Interviewer: What surface of the target does this binder cover?

Designer: An exposed strand, a neighbouring helix and a proline-rich loop of an arrestin-like N-terminal domain-containing protein from the TACK group. The 77-residue minibinder pairs its second strand with that strand and lays its first helix against the target's helix. All structures and outcomes here are computed predictions, with nothing measured experimentally.

Interviewer: The target's sequence is: MGLRIDVRITNVSGERLWDYDKPLPSRASLSIDINIMEPTRTQGGMEAPFMFMISYSPPLAHISVKGRVVVTGTNEEVEGMVQEHKRSRQPPAPLLQAVSTACLAEAIVLCRSLNVPPPIPPLTPPPSQPERSQEGGPLSYTR

The starting binder, our first baseline, is: GLLTEEEVMEAFKDFMAEKDSKEALERFGKWLTEEMEKGRLPYKEIRVKPEKMKKSKKGEFILRPVIEFEYLSPEEQ

Structure prediction before any mutation:
């Protein structure tokens, strides 16, 4: 059996910053900050704290997901991962993949709740820029 | 039709399985642009820039992709 990776989220946070009375901008950028901290060896493997944050320009929202990634496996498998990390000065690819995937899934939910663009295109993009009037908007769709 | 959230997440997972995170993000960004050009994403423009903020002093790693985008208007979709 190979390495097992478990992403344990301990905190999710989101705050909308953009005024609901303003239309969302049609052009924006977002920055995702993925920080996987120094791993600590455990009895059955290793674990590392992580932080995942999204910032927008213009400031639509800020979102964070925090927790620990826990790896279990044989001593040989875990030591190989640690040595690869030291050599490459990057998190092992499986850890980065697992943390980023889990955090993106949470961020999409938070973005939906805050009605801001997701970090990865969702099945329902943000509604068209709100106009002052009600005619032809997405609201007529929901009856 | 448009790509689903699941389809984009699966593509992201596949790219991020590569050892070089910067190359992985560059390829993901290229794939997003191609799908946008096929009309599978609701953007006029989407671009991923794989930037590192800084080297960690304690073995931490910071990966900071920047995603720039411009939505299609409802009339253009």
């Amino acid at each position: 059996m190979g390495l097992r990776i478990d992403v344990r989220i301990t905190n999710v946070s989101g705050e909308r910053l953009w005024d609901y009375d303003k239309p969302l901008p049609s052009r924006a950028s977002l920055s995702i900050d993925i920080n996987i901290m120094e791993p600590t060896r455990t009895q059955g493997g290793m674990e590392a704290p992580f932080m995942f944050m999204i910032s927008y320009s213009p400031p639509l929202a800020h979102i964070s997901v925090k927790g620990r990634v826990v790896v279990t496996g044989t001593n040989e498998e875990v030591e190989g991962m640690v040595q690869e990390h030291k050599r490459s000065r990057q998190p092992p690819a499986p850890l980065l993949q697992a943390v980023s995937t889990a955090c993106l899934a949470e961020a999409i939910v938070l973005c939906r709740s805050l009605n801001v663009p997701p970090p990865i295109p969702p099945l329902t993009p943000p509604p068209s820029q709100p106009e002052r009037s009600q005619e032809g908007g997405p609201l007529s769709y929901t009856r | 039709g448009l790509l689903t959230e699941e389809e984009v997440m699966e593509a992201f997972k596949d790219f991020m399985a590569e050892k070089d995170s910067k190359e992985a993000l560059e390829r993901f960004g290229k794939w997003l642009t191609e799908e946008m050009e096929k009309g599978r994403l609701p953007y006029k423009e989407i671009r991923v820039k794989p930037e590192k903020m800084k080297k960690s002093k304690k073995g931490e790693f910071i990966l900071r992709p920047v995603i720039e985008f411009e939505y299609l208007s409802p009339e253009e979709q």

What is the predicted effect of P42G/I62V/F69M on binding?

Designer: Strongly negative. In the baseline, binder Pro42 touches target Pro125, binder Ile62 meets target Asn35, and binder Phe69 rests on target Ala28, Leu30 and Pro117. The new design cannot be placed reliably, and no single swap can be blamed.

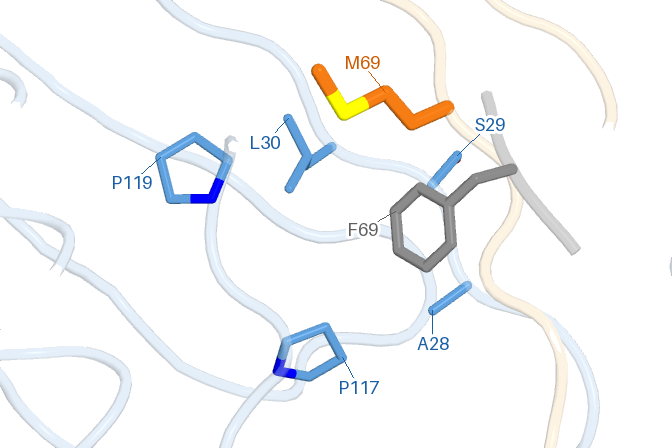
F69M beside target Ala28, Leu30 and Pro117, with the old side chain gray, the new one orange and target residues blue. Dashes in these pictures mark polar contacts in a single prediction; some don't hold up in repeat predictions, and the text doesn't count them.

Interviewer: Weaker or stronger with E70I?

Designer: Much weaker, in the prediction. Binder Glu70, on the pairing strand, forms a salt bridge with target Arg27. Isoleucine has no charge to offer, which may be why no dependable pose emerges.

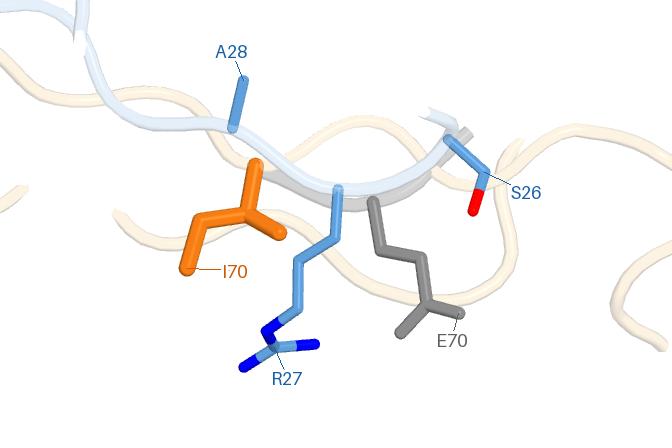
E70I laid onto the earlier pose, near target Ser26, Arg27 and Ala28.

Interviewer: Does M9R/K19R/F69W leave binding intact?

Designer: No, predicted binding suffers badly, and the placement becomes uncertain. Binder Met9 normally lies against target Thr101 and Leu104, while binder Lys19 only grazes the surface. A charge on that helix patch or a larger ring at binder position 69 could fit poorly, but the effects are entangled.

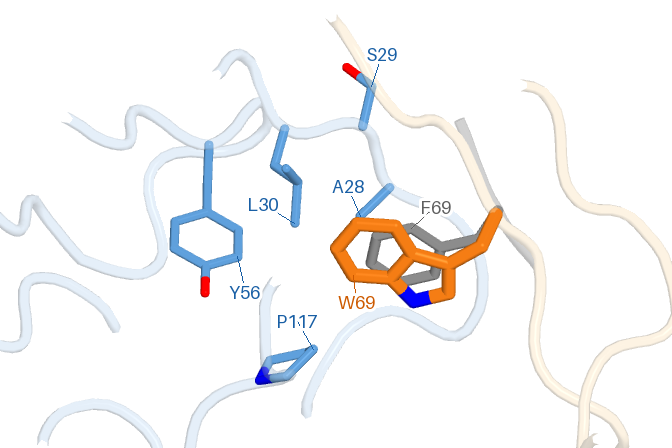
F69W laid onto the earlier pose, near target Ala28, Leu30 and Pro117.

Interviewer: With E5Q/E45S/K55Y, would binding stay the same?

Designer: No, it is predicted to increase, and this becomes the baseline. The binder gives up salt bridges from Glu5 to target Arg112 and from Glu45 to target Arg27. In exchange, its Gln5 keeps target Ile108, adds Pro122 and hydrogen-bonds to the Ile120 backbone. Binder Tyr55 settles against target His85, Arg89 and Gln90, where lysine hardly reached. Any of these swaps could contribute.

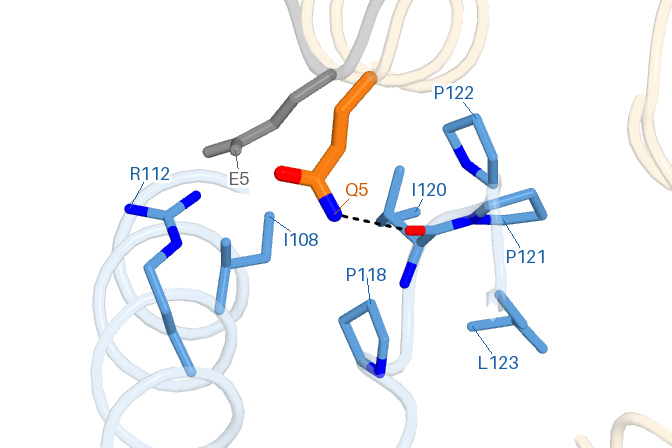
E5Q among target Ile108, Arg112, Ile120 and Pro122.

Interviewer: What is the effect of L63F/P65F?

Designer: Strongly positive, as modelled, so both swaps join the baseline. Along the pairing strand, binder Phe63 keeps target Ile34 and also reaches Leu96, while binder Phe65 stays on target Ile32. The rings plausibly fill this hydrophobic surface better, and removing proline may regularize the strand, though their shares are unknown.

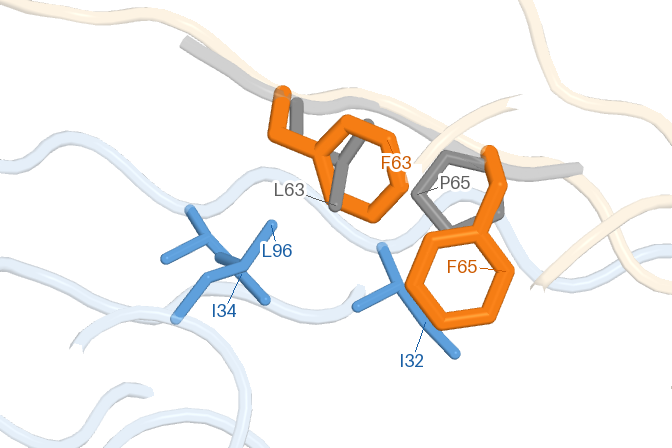
L63F/P65F with target Ile32, Ile34 and Leu96.

Interviewer: Is the binder weaker or stronger with I62T?

Designer: Neither, by prediction, so the baseline stands. Binder Ile62 only brushes the target strand, whereas threonine hydrogen-bonds to target Asn35. That bond may simply replace one with water.

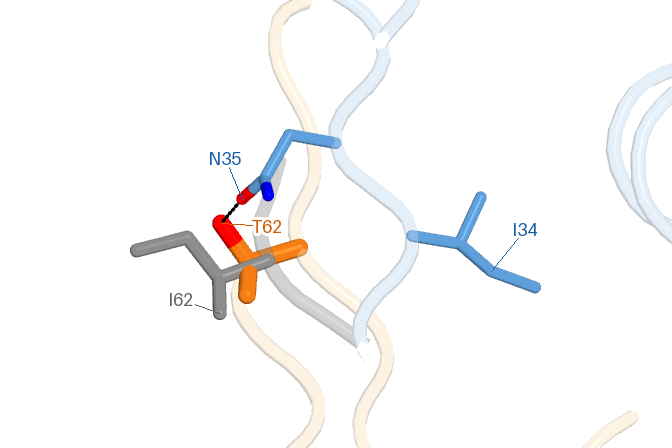
I62T beside target Ile34 and Asn35.

Interviewer: Does E18I leave binding intact?

Designer: Yes, computed binding is essentially untouched, and the swap is not kept. Either side chain in this binder loop scarcely reaches target Ala93, so its chemistry probably matters little.

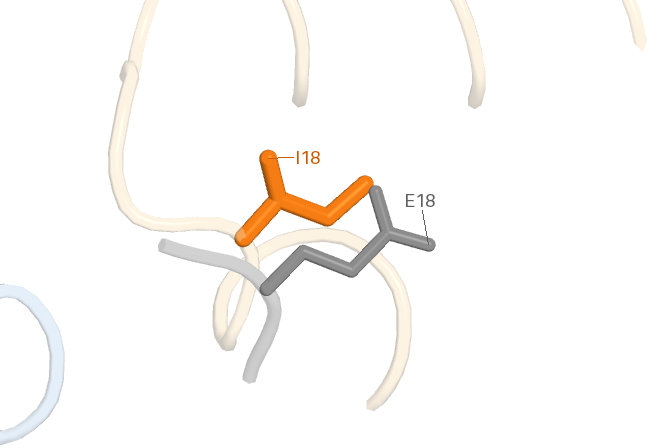
E18I, with no target residue close enough to draw.

Interviewer: If M16D/S21F were the only difference, would binding hold steady?

Designer: No, it is expected to decrease. Binder Met16, in the first helix, covers target Leu96 and Gln97, while aspartate makes no lasting contact. Binder Phe21 reaches that same patch from the second helix, but apparently does not compensate.

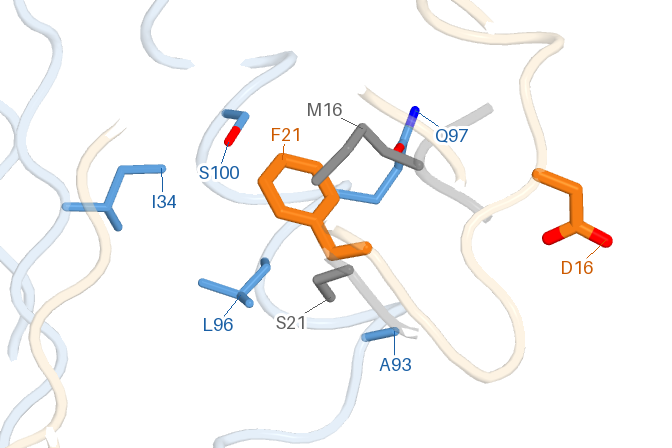
M16D/S21F near target Ala93, Leu96, Gln97 and Ser100.

Interviewer: What effect does Y43W/E70N have?

Designer: A large negative one on predicted binding. Binder Trp43 keeps the loop contact with target Pro121 and adds Leu123. Binder Asn70 still touches target Arg27 but loses the salt bridge. That loss echoes E70I, although the tryptophan may also cost something.

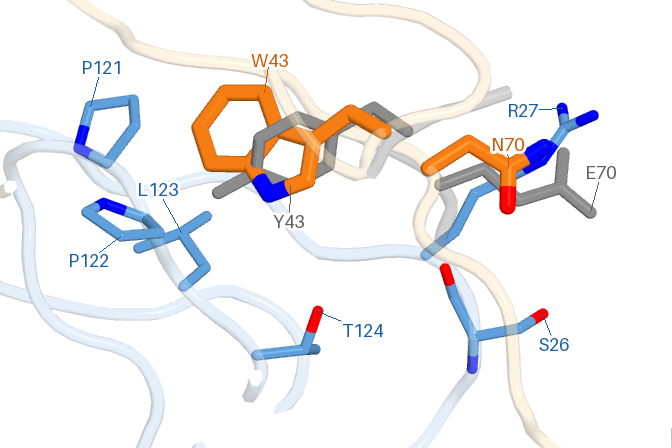
Y43W/E70N with target Arg27, Pro121 and Leu123.

Interviewer: Weaker or stronger with I67K/E68D?

Designer: Far weaker, as computed, with no trustworthy pose. In the baseline's pairing strand, Ile67 sits against target Ile32 and Pro119, and binder Glu68 meets target Ser29. Putting lysine's charge into a hydrophobic spot is a likely problem, but the shorter acid could matter too.

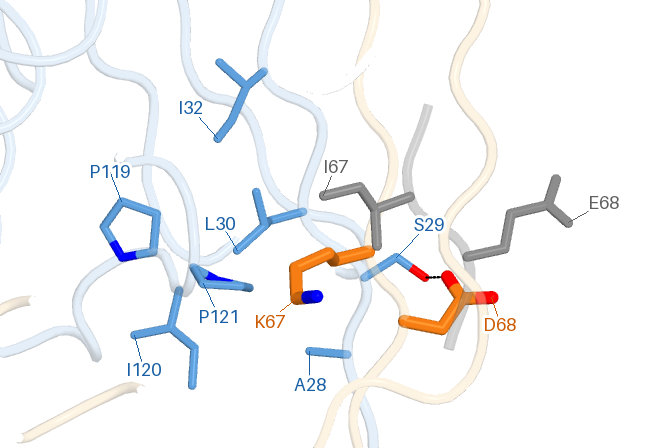
I67K/E68D near target Ser29, Leu30, Ile32 and Pro119.

Interviewer: Is binding preserved with Y55T?

Designer: Yes, the prediction hardly moves, and the baseline keeps Tyr55. Threonine loses the hydrogen bond to target His85 but still touches that residue, along with target Gln90. An aromatic ring seems dispensable here.

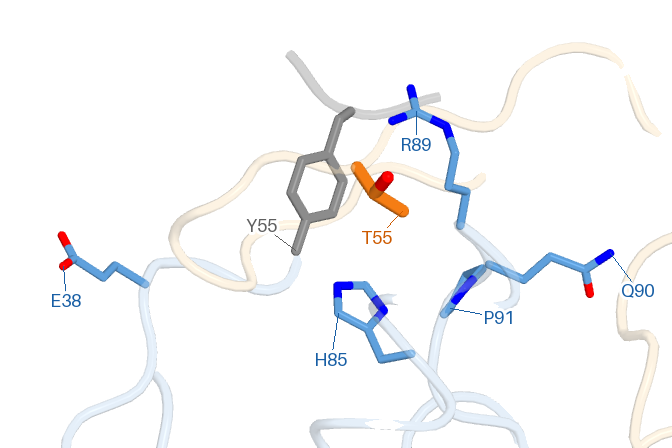
Y55T beside target His85, Arg89 and Gln90.

Interviewer: Would binding remain the same with only E60R?

Designer: Yes, in the prediction, so the baseline is unchanged. Both side chains lean on target Met37 from the start of the binder's pairing strand. Tolerance of opposite charges suggests that the contact uses their carbon stems.

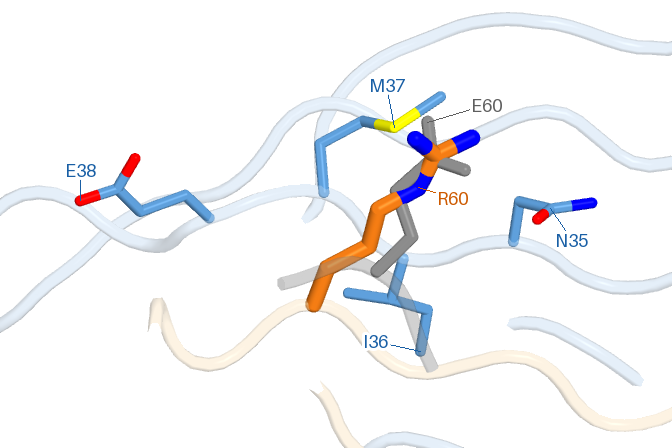
E60R near target Met37 and Glu38.

Interviewer: What is the effect of V66I/F69Y?

Designer: Sharply negative, as modelled, and the binder shifts. Its Val66 rests on target Ser31, which isoleucine only skims. Binder Tyr69 retains the backbone bond to target Ala28 and contact with Leu30, but no longer lies against Ala28 or Pro117. Either swap could drive the movement.

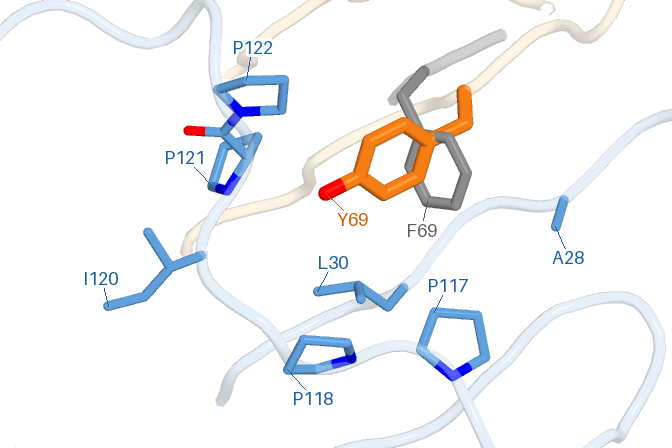
F69Y among target Ala28, Leu30, Pro117 and Pro118.

Interviewer: Does R64Q make it weaker or stronger?

Designer: Neither, by prediction, and the baseline keeps arginine. Binder Arg64 forms a salt bridge with target Asp33 and a hydrogen bond with Ser31. Glutamine hydrogen-bonds to that aspartate instead, which appears sufficient.

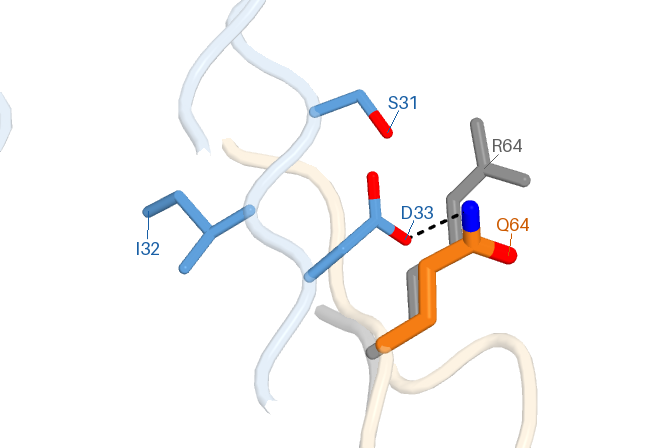
R64Q beside target Ser31 and Asp33.

Interviewer: Does E60R/F65E/E70L leave binding intact?

Designer: No, it severely impairs predicted binding, and the binder sits differently. Its Glu65 keeps the backbone bond to target Ile32 but loses the side-chain packing, and its Leu70 cannot form a salt bridge with target Arg27. Since E60R alone is neutral, suspicion falls on those two.

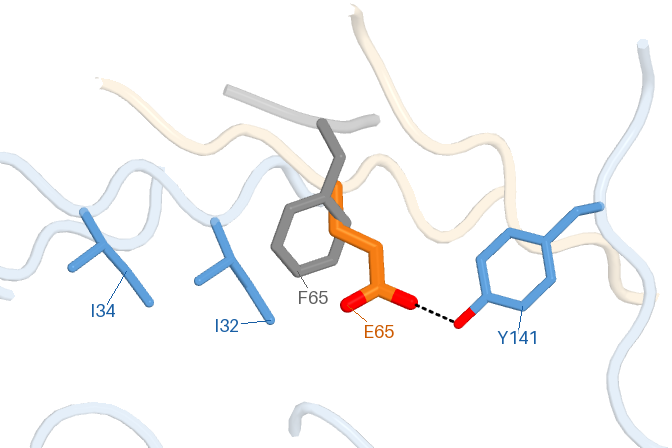
F65E near target Ile32, Ile34 and Tyr141.

Interviewer: With Y71K alone, would binding stay the same?

Designer: Yes, it is expected to, and the swap is not carried forward. Just past the binder's strand, lysine loses tyrosine's contact with target Pro125 but preserves the packing and backbone bond with target Ser26, which may be what counts.

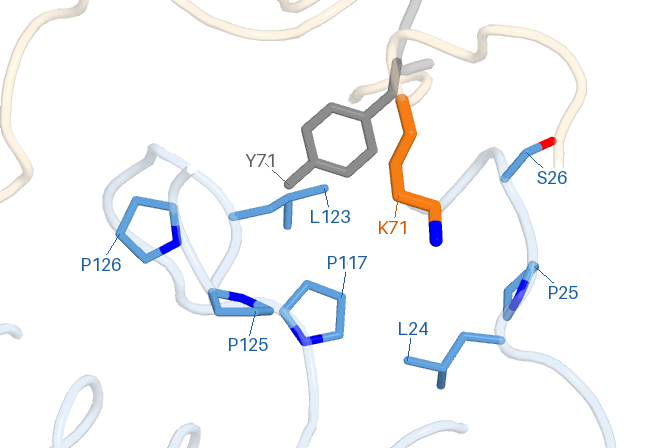
Y71K beside target Ser26, Pro117 and Pro125.

Interviewer: What is the effect of F69Q?

Designer: Positive, as predicted, and this becomes the baseline. Binder Gln69 keeps the backbone bond to target Ala28 and the contact with Leu30. It gives up the ring's packing against target Ala28 and Pro117 but hydrogen-bonds to the Pro118 backbone. A flexible amide seems to suit this junction of strand and loop.

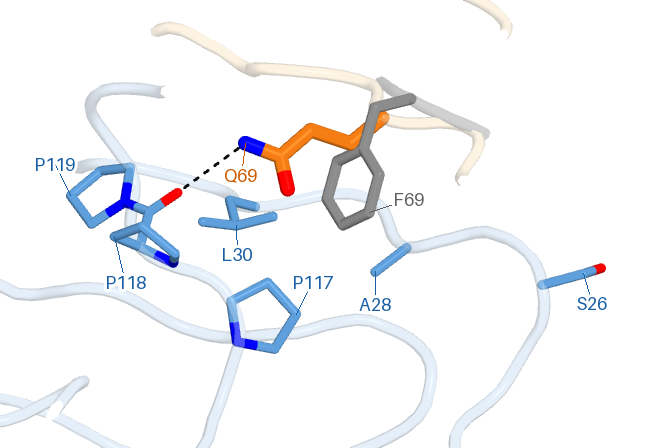
F69Q among target Ala28, Leu30, Pro117 and Pro118.

Interviewer: From there, weaker or stronger with Q69Y?

Designer: Weaker, in the prediction, so glutamine stays. Tyrosine touches target Ala28, Leu30 and Leu123 but lacks the bond to Pro118. Extra packing apparently does not replace that polar link.

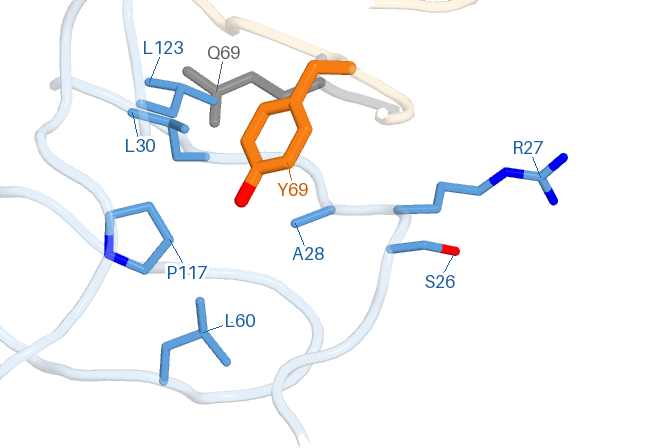
Q69Y near target Ala28, Leu30 and Leu123.

Interviewer: Which design comes out best overall?

Designer: The one carrying E5Q/E45S/K55Y/L63F/P65F/F69Q. It has a confidently modelled interface and is predicted to bind far better than the start.

Its sequence is: GLLTQEEVMEAFKDFMAEKDSKEALERFGKWLTEEMEKGRLPYKSIRVKPEKMKYSKKGEFIFRFVIEQEYLSPEEQ

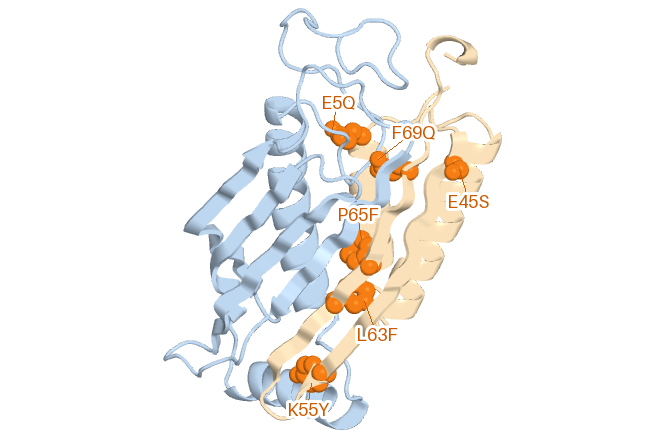
The whole final complex, with the target pale blue, the binder pale orange and side chains that differ from the start as orange spheres.

Interviewer: So what does this target want from a binder?

Designer: The predictions favor a strand whose backbone pairs along target Ser26 to Ile36, with hydrophobic side chains on one face. Binder Phe61, Phe63, Phe65 and Ile67 together cover target Pro91, Leu96, Ile34, Ile32 and Pro119. Further along, they favor binder Gln69 reaching the backbone of target Pro118, and binder Glu70 pairing with target Arg27. Those two preferences have the most direct support, from single swaps.

On the binder's first helix, the favored design sets hydrophobic Met9, Phe12 and Met16 against the target helix around Leu96 and Leu104. Its Gln5 bonds to the proline-rich loop, though that benefit is never isolated.

Binder positions 18, 55, 60, 62, 64 and 71 each tolerate a substitution. The predictions argue against removing the acid at binder position 70 or placing tyrosine at 69. More tentatively, because those swaps come in combinations, they disfavor charges at the hydrophobic positions 9, 16, 65 and 67.